# Editing a nanobody against ThiS

The starting design is a 122-residue nanobody that sits against the thiamine biosynthesis protein ThiS, from Pseudomonadota, using CDR2, the adjoining framework and CDR3. Every structure and binding outcome described here is computed rather than measured.

Target sequence: MRVIFKLYASLGQYLPAEAEDHQVALKVAEGTSPAQLLEQQGVPQAEVHLVLVNGVFIPPGQRNQPLTEGDELAVWPAVAGG

Starting nanobody: DVQLVESGGGLVQPGGSLRLSCAASGRTSSLATIGWFRQAPGKEREFIGAIILKYDITYYALSEKGRFTISRDNSKNTLYLQMNSLRPEDTAVYYCAASTEWSYEPEDYIYWGQGTLVTVSS

Modelled complex:
């Protein structure tokens, strides 16, 4: 399935070189969750704070729920200036 | 410092609509997020949604699907909460809050308004 992966602020360092405007389209296995995708992309869990799927906040306890085709996953760290 | 003042609360019938306003003043340039919380009697404060000011991105709590919309005045000093299809269970004190961080937790919000009461009743 395909998802739009967005990393903001200091997390942008984990995006691949072809990323533009804080985002990249990724092909991932069916049933991949936000937590799994972040791990696969090498984003340290300790730096993950705000997680959105299609503009909806996903609490830490809900981040193992699977994404669906075409979802947008957007992630920020806790520190705004970073 | 930052001051937040909510307005627009009141009594509304079930199924009705209401728009709340949050006026922000003071040193607002340091803010990262402004958002809305509510607290019903006997319950903990509940996150509704927020705007990330730098990116102009709104987001909502998982539980608040489709009935509430957050918007901002182009002058950037006023945040709105448009509430549609109101139900008695939406009765609460609604708070505007702001943080210097991107956060969903009440503990990370530094500035709070006094709250505005919304009562949904026949």
């Amino acid at each position: 399935m395909r998802v739009i992966f967005k990393l903001y602020a200091s997390l942008g360092q984990y995006l691949p070189a072809e990323a533009e405007d804080h985002q990249v389209a990724l092909k991932v296995a069916e049933g991949t969750s936000p937590a799994q995708l972040l791990e696969q992309q090498g984003v340290p869990q300790a730096e993950v704070h705000l997680v959105l799927v299609n503009g909806v906040f996903i609490p830490p306890g809900q981040r193992n729920q699977p994404l669906t085709e075409g979802d947008e996953l957007a992630v920020w760290p806790a520190v705004a200036g970073g | 410092d930052v001051q937040l003042v909510e307005s627009g609360g009141g009594l509304v019938q079930p199924g009705g609509s209401l728009r709340l306003s949050c006026a922000a003043s003071g040193r607002t340039s340091s803010l990262a997020t402004i958002g809305w919380f509510r607290q019903a009697p006997g319950k903990e404060r509940e996150f509704i949604g927020a705007i990330i000011l730098k990116y102009d991105i709104t987001y909502y709590a998982l539980s608040e699907k489709g009935r509430f919309t957050i918007s901002r005045d182009n002058s950037k000093n006023t945040l709105y909460l448009q509430m549609n299809s109101l139900r008695p269970e939406d009765t609460a004190v609604y708070y505007c809050a702001a943080s210097t961080e991107w956060s969903y937790e009440p503990e990370d919000y530094i500035y709070w308004g006094q709250g505005t009461l919304v009562t949904v009743s026949s």

Numbering runs sequentially along each chain and follows no antibody scheme. In the binder's CDR2, Tyr55 and Ile57 rest against target Tyr8 and Trp76, Ile52 meets target Leu50 and Trp76, and Tyr59 covers target Leu50, Leu52 and Phe57. In the framework, Tyr60 forms backbone hydrogen bonds with target Gly55 and Phe57, and Leu62 touches target Val56.

In CDR3, Trp102 lies among target Ala9, Trp76, Pro77, Val79 and Ala80, with its backbone hydrogen-bonded to target His49. Binder Tyr104 leans on target His49 and Phe57.

Each mutant is made from, and compared with, the best design so far, called the parent sequence.

## Mutant 1

Problem: What is the predicted binding consequence of I57V, in CDR2?

Solution: None. Valine, one carbon shorter than isoleucine, keeps the contact with target Trp76 but no longer reaches Tyr8. That extra reach appears dispensable. The parent sequence keeps Ile57.

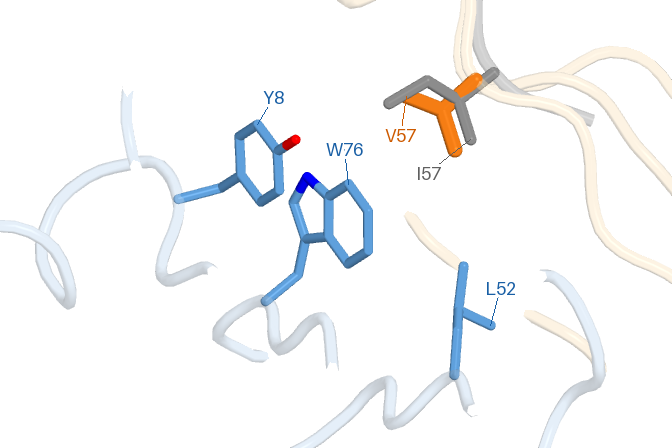
I57V is shown beside target Tyr8, Leu52 and Trp76, with the old side chain gray, the new one orange and target residues blue. In every panel, a dashed line is a polar contact in that particular model; only those that persist from model to model count as bonds in the text.

## Mutant 2

Problem: How does Y55L, in CDR2, alter the modelled interaction with the target?

Solution: The interaction is diminished. Tyrosine rests against target Tyr8 and Trp76, whereas leucine cannot be placed reliably. A flat ring may suit these aromatic neighbors better, though the uncertain placement limits any explanation. Tyr55 stays.

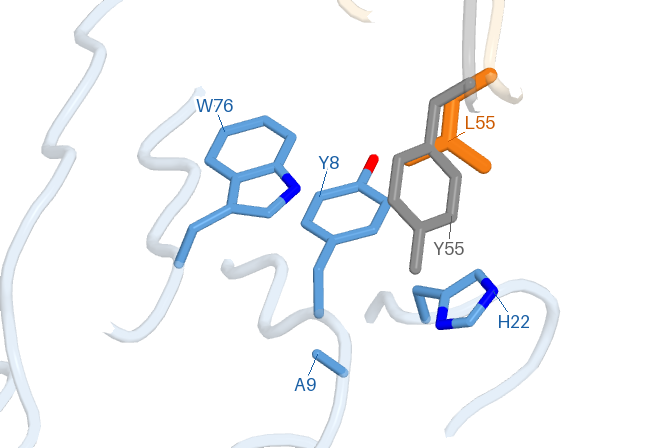
Y55L is shown with target Tyr8, Ala9, His22 and Trp76.

## Mutant 3

Problem: Is Y55M expected to increase the binder's affinity?

Solution: No; a decrease is expected. Methionine reaches target Tyr8 and Trp76 just as tyrosine does, so touching them is apparently not enough. A flexible chain probably fits against these rings less well than a rigid aromatic face. The edit is dropped.

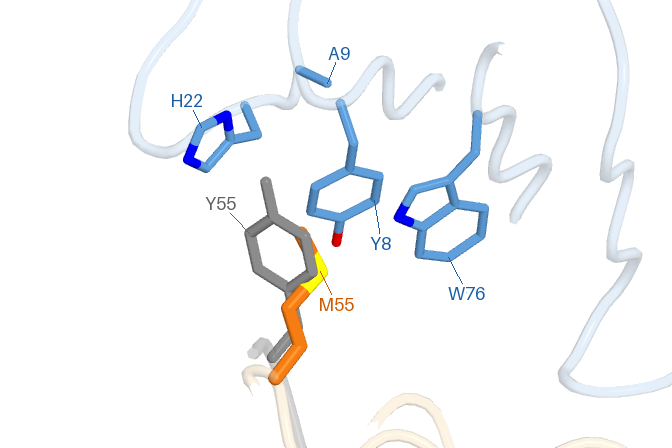
Y55M is shown with target Tyr8, Ala9, His22 and Trp76.

## Mutant 4

Problem: Which verdict describes the computed effect of W102N, in CDR3, on binding?

Solution: None. Asparagine gives up tryptophan's packing against target Ala9, Pro77, Val79 and Ala80, while keeping the Trp76 contact and the backbone bond to His49. It adds contact with target Leu50, a hydrogen bond to the Pro77 backbone and a backbone-to-backbone bond with Ala78. These gains plausibly offset the lost nonpolar surface. The parent sequence is unchanged.

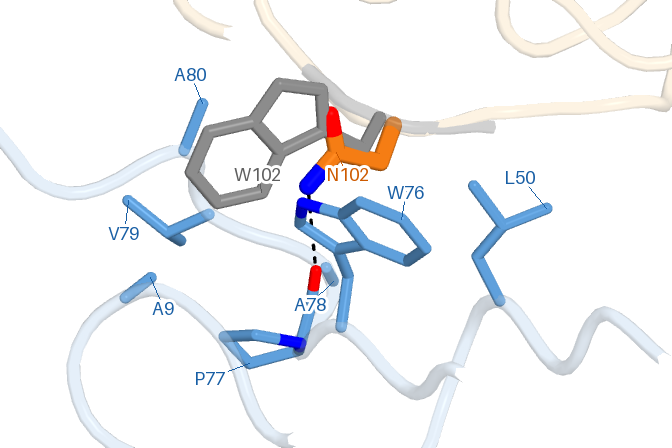
W102N is shown among target Ala9, Leu50 and Trp76 through Ala80.

## Mutant 5

Problem: What does W102Y do to the predicted interaction?

Solution: It enhances it. Tyrosine preserves tryptophan's packing against target Ala9, Trp76, Pro77, Val79 and Ala80, and the backbone bond to His49. It adds a backbone-to-backbone bond with target Ala78 and a hydrogen bond to the Ala80 backbone. The smaller ring may let the backbones pair without the packing that asparagine sacrifices. W102Y is carried forward.

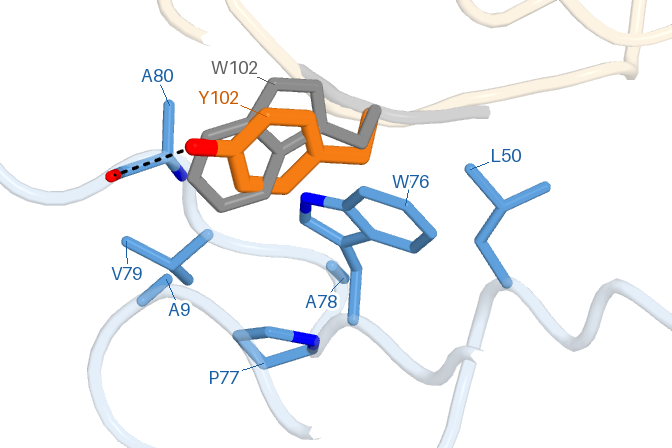
W102Y is shown among target Ala9, Leu50 and Trp76 through Ala80.

## Mutant 6

Problem: Is Y102F expected to raise affinity?

Solution: No; essentially no change is expected. Removing the hydroxyl removes the hydrogen bond to target Ala80, but the ring's packing and the backbone bonds to target His49 and Ala78 survive. This suggests that the ring's fit matters more than its hydroxyl. The parent sequence keeps Tyr102.

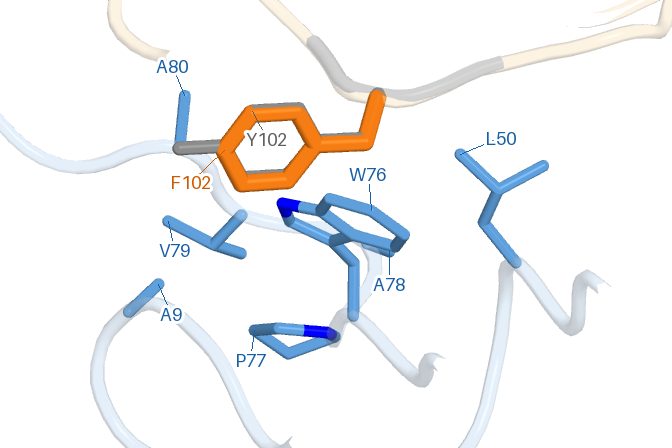
Y102F is shown among target Ala9, Leu50 and Trp76 through Ala80.

## Mutant 7

Problem: What binding consequence is predicted for D108H, in CDR3?

Solution: None. Aspartate and histidine both merely graze target His49, so the negative charge seems to contribute little in this parent sequence. Asp108 stays.

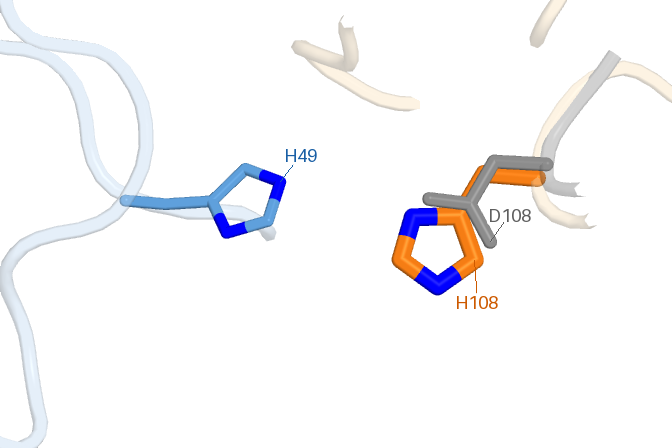
D108H is shown beside target His49.

## Mutant 8

Problem: How does Y104L, in CDR3, change the computed interaction?

Solution: The interaction is greatly diminished. Leucine keeps tyrosine's contact with target Phe57 but loses His49. Elsewhere, binder Tyr55 gains target His22, and binder Tyr102 exchanges target Ala9 for Leu50. The branched side chain may fit awkwardly and shift its neighbors, but the contacts do not account for so large a decline. The edit is dropped.

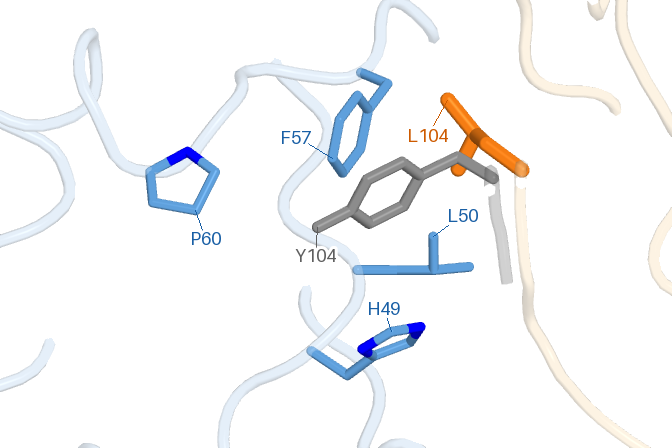
Y104L is shown with target His49, Leu50, Phe57 and Pro60.

## Mutant 9

Problem: Is I34M, in CDR1, expected to increase affinity?

Solution: Yes, an increase is expected. Neither isoleucine nor methionine makes lasting contact with the target, so the interface offers no explanation. An indirect effect on the packing that supports the binding loops is possible. I34M joins W102Y in the parent sequence.

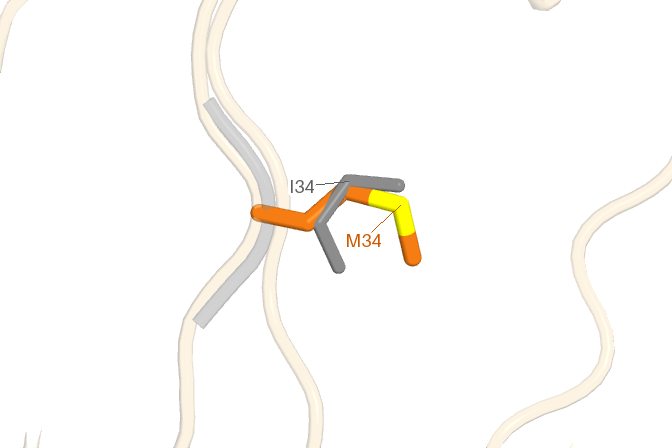
I34M is shown with no target residue near enough to draw.

## Mutant 10

Problem: Which word sums up the modelled effect of Y104E on binding?

Solution: None. Glutamate keeps contact with target Phe57 and loses His49. Binder Tyr102 gains target Leu50 but loses Ala9, Pro77 and the backbone bond with Ala78. Tyrosine's ring at position 104 thus seems dispensable, although these contacts do not reveal why glutamate is tolerated and leucine is not. The parent sequence is unchanged.

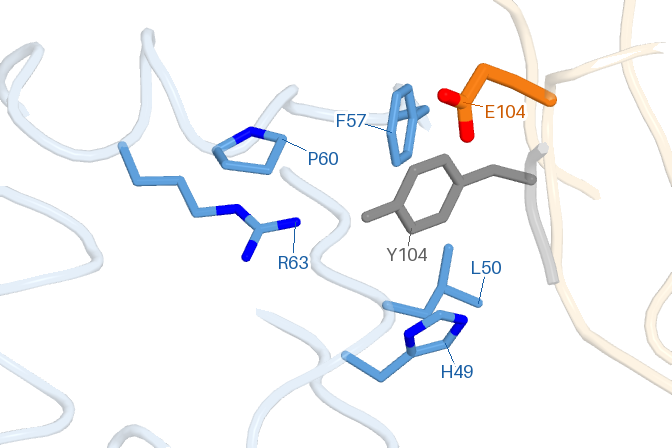
Y104E is shown with target His49, Leu50, Phe57, Pro60 and Arg63.

## Mutant 11

Problem: How is E101F, in CDR3, predicted to alter the interaction?

Solution: The predicted interaction weakens. Glutamate only brushes target Ala78 and Ala80, while phenylalanine settles against Val79. However, binder Tyr59 loses target Phe57, and binder Tyr102 loses target Ala9. The new nonpolar contact may not repay the cost of accommodating a bulky ring or removing the charge. Glu101 stays.

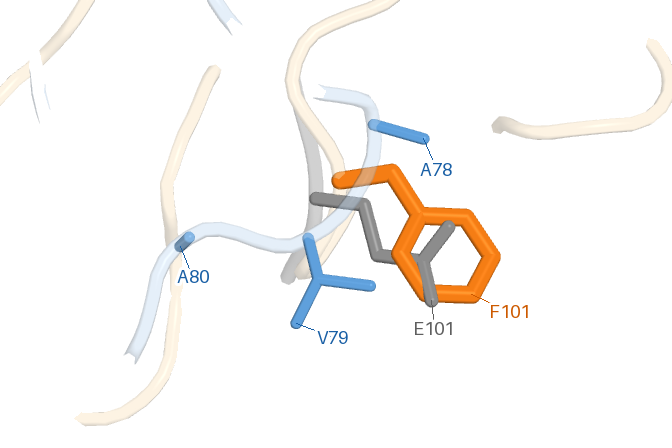
E101F is shown beside target Ala78, Val79 and Ala80.

## Mutant 12

Problem: Is Y55I expected to strengthen binding?

Solution: No; a large decrease is expected. In this parent sequence, Tyr55 lies against target Tyr8 and Trp76 and hydrogen-bonds to the Ala9 backbone. Isoleucine retains only the Tyr8 contact. Binder Ile52, Tyr59 and Tyr102 also lose target Leu50, Phe57 and Ala9, respectively. Together with leucine and methionine, this suggests that hydrophobicity alone cannot replace tyrosine's ring and hydroxyl. Tyr55 stays.

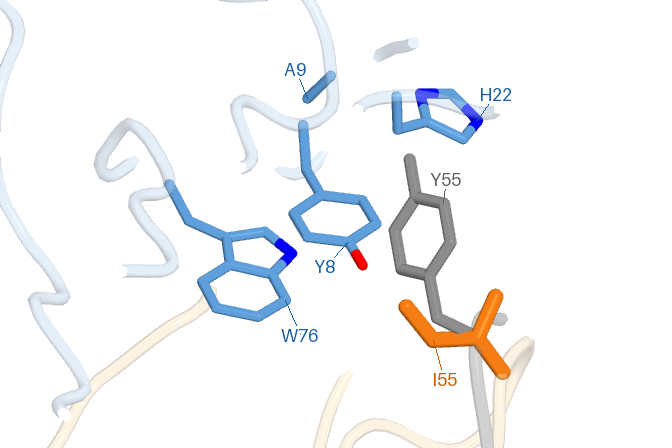
Y55I is shown with target Tyr8, Ala9, His22 and Trp76.

## Mutant 13

Problem: What is the predicted binding consequence of Y104A?

Solution: Improvement, and a large one. Alanine still touches target Phe57 but leaves His49, which now forms a hydrogen bond with binder Asp108. Binder Glu101 gains packing against target Ala78, and binder Tyr102 trades target Ala9 for Leu50. Binder Ile52 and Tyr59 lose target Leu50 and Phe57, respectively.

Leucine and glutamate also leave target His49, so that change alone cannot explain the gain. A very small side chain may let CDR3 settle in a way that none of the larger ones permits. Y104A is carried forward.

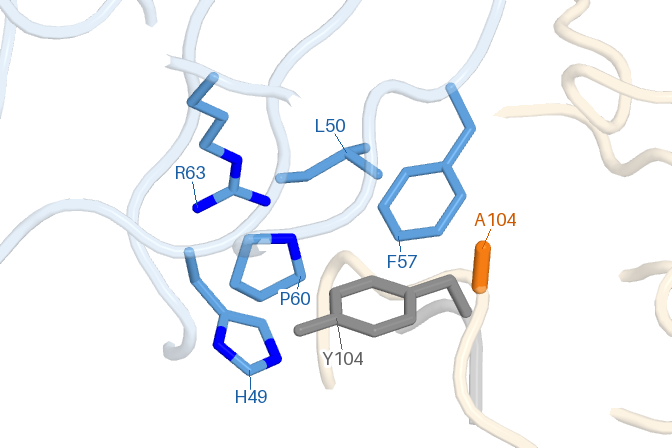
Y104A is shown with target His49, Leu50, Phe57, Pro60 and Arg63.

## Mutant 14

Problem: What does S103E, in CDR3, do to the modelled interaction?

Solution: It diminishes it. Serine lightly touches target His49 and Leu50, and glutamate only His49. Binder Asp108 loses its bond to target His49, while binder Tyr102 gains a backbone bond there and loses target Leu50, which binder Ile52 regains. Binder Glu101 swaps packing against target Ala78 for a bond to the Ala80 backbone. The longer, charged side chain appears to undo much of the arrangement that accompanies Ala104. Ser103 stays.

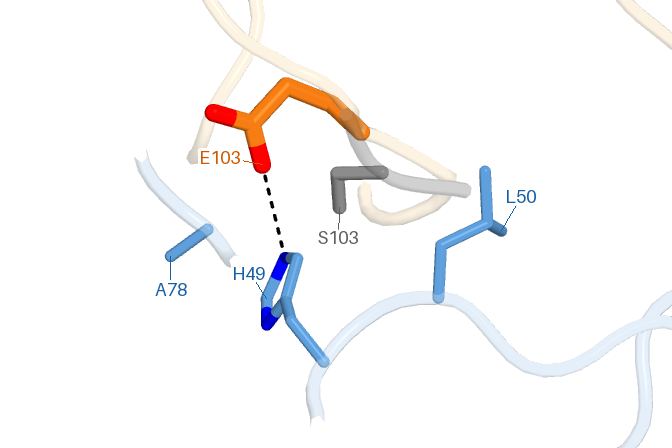
S103E is shown with target His49, Leu50 and Ala78.

## Mutant 15

Problem: Is K54E, in CDR2, expected to increase affinity?

Solution: No; it is expected to stay about the same. Neither lysine nor glutamate engages the target consistently, which probably explains why reversing the charge is tolerated. The parent sequence keeps Lys54.

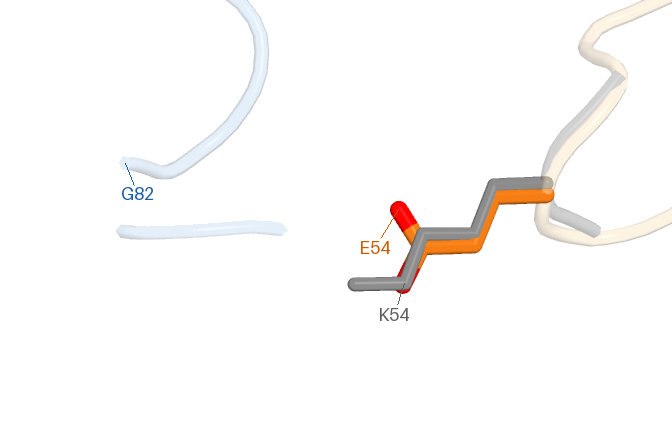
K54E is shown with target Gly82.

## Mutant 16

Problem: Which verdict describes the computed binding consequence of D108S?

Solution: None. Serine loses aspartate's hydrogen bond to target His49 and only skims that residue, but the backbone of binder Tyr102 bonds to it instead. Either one bond compensates for the other or the aspartate's bond is worth little. Asp108 stays.

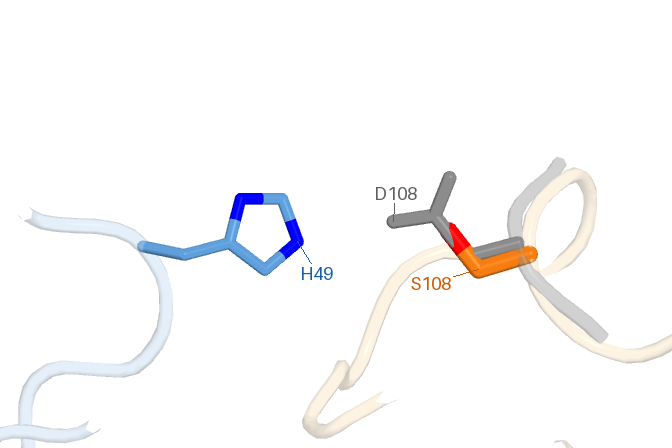
D108S is shown beside target His49.

## Mutant 17

Problem: How does D108M alter the predicted interaction?

Solution: The interaction is diminished. Like serine, methionine scarcely reaches target His49, and the hydrogen bond passes to the backbone of binder Tyr102. This time, Tyr102 also loses its packing against target Pro77. Since histidine and serine are tolerated, a long nonpolar chain may disturb the loop where polar residues do not. The edit is dropped.

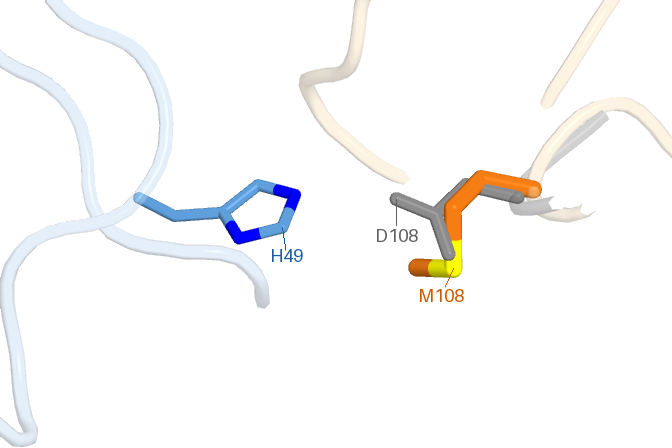
D108M is shown beside target His49.

## The final design

The best design is I34M+W102Y+Y104A. It is predicted to bind far better than the starting nanobody, and its interface is modelled with confidence.

Final nanobody: DVQLVESGGGLVQPGGSLRLSCAASGRTSSLATMGWFRQAPGKEREFIGAIILKYDITYYALSEKGRFTISRDNSKNTLYLQMNSLRPEDTAVYYCAASTEYSAEPEDYIYWGQGTLVTVSS

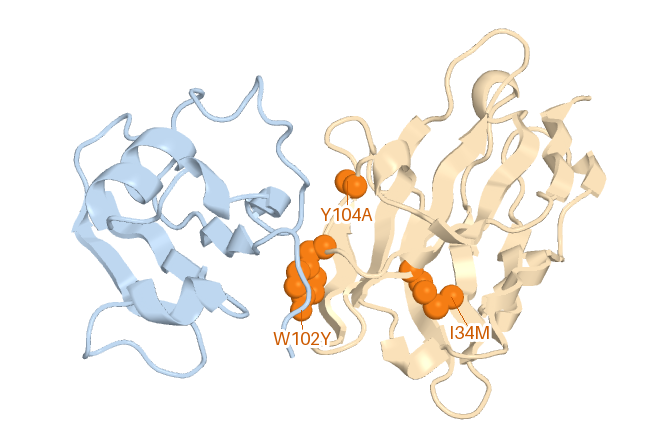
The final complex is shown with the target pale blue, the binder pale orange and the side chains of I34M+W102Y+Y104A as orange spheres.

## What ThiS wants from a binder

The predictions favor a binder that gathers aromatic and aliphatic side chains around target Trp76. In CDR2, they favor tyrosine at 55, facing target Tyr8 and Trp76, with isoleucine or valine at 57. Binder Ile52, Tyr59 and Leu62 supply further packing, and the Tyr60 backbone pairs with target Gly55 and Phe57, although no mutant tests these positions.

In CDR3, they favor tyrosine or phenylalanine at 102, lying along target Trp76 through Ala80, and a small alanine at 104 beside target Phe57. Binder position 108 accepts the polar residues tried, and 54 accepts either charge. Methionine at binder position 34 is favored without any steady target contact.

The predictions advise against leucine, methionine or isoleucine at binder position 55, phenylalanine at 101, glutamate at 103, leucine at 104 and methionine at 108. Overall, they favor well-fitted rings at 55 and 102, with small side chains at 103 and 104.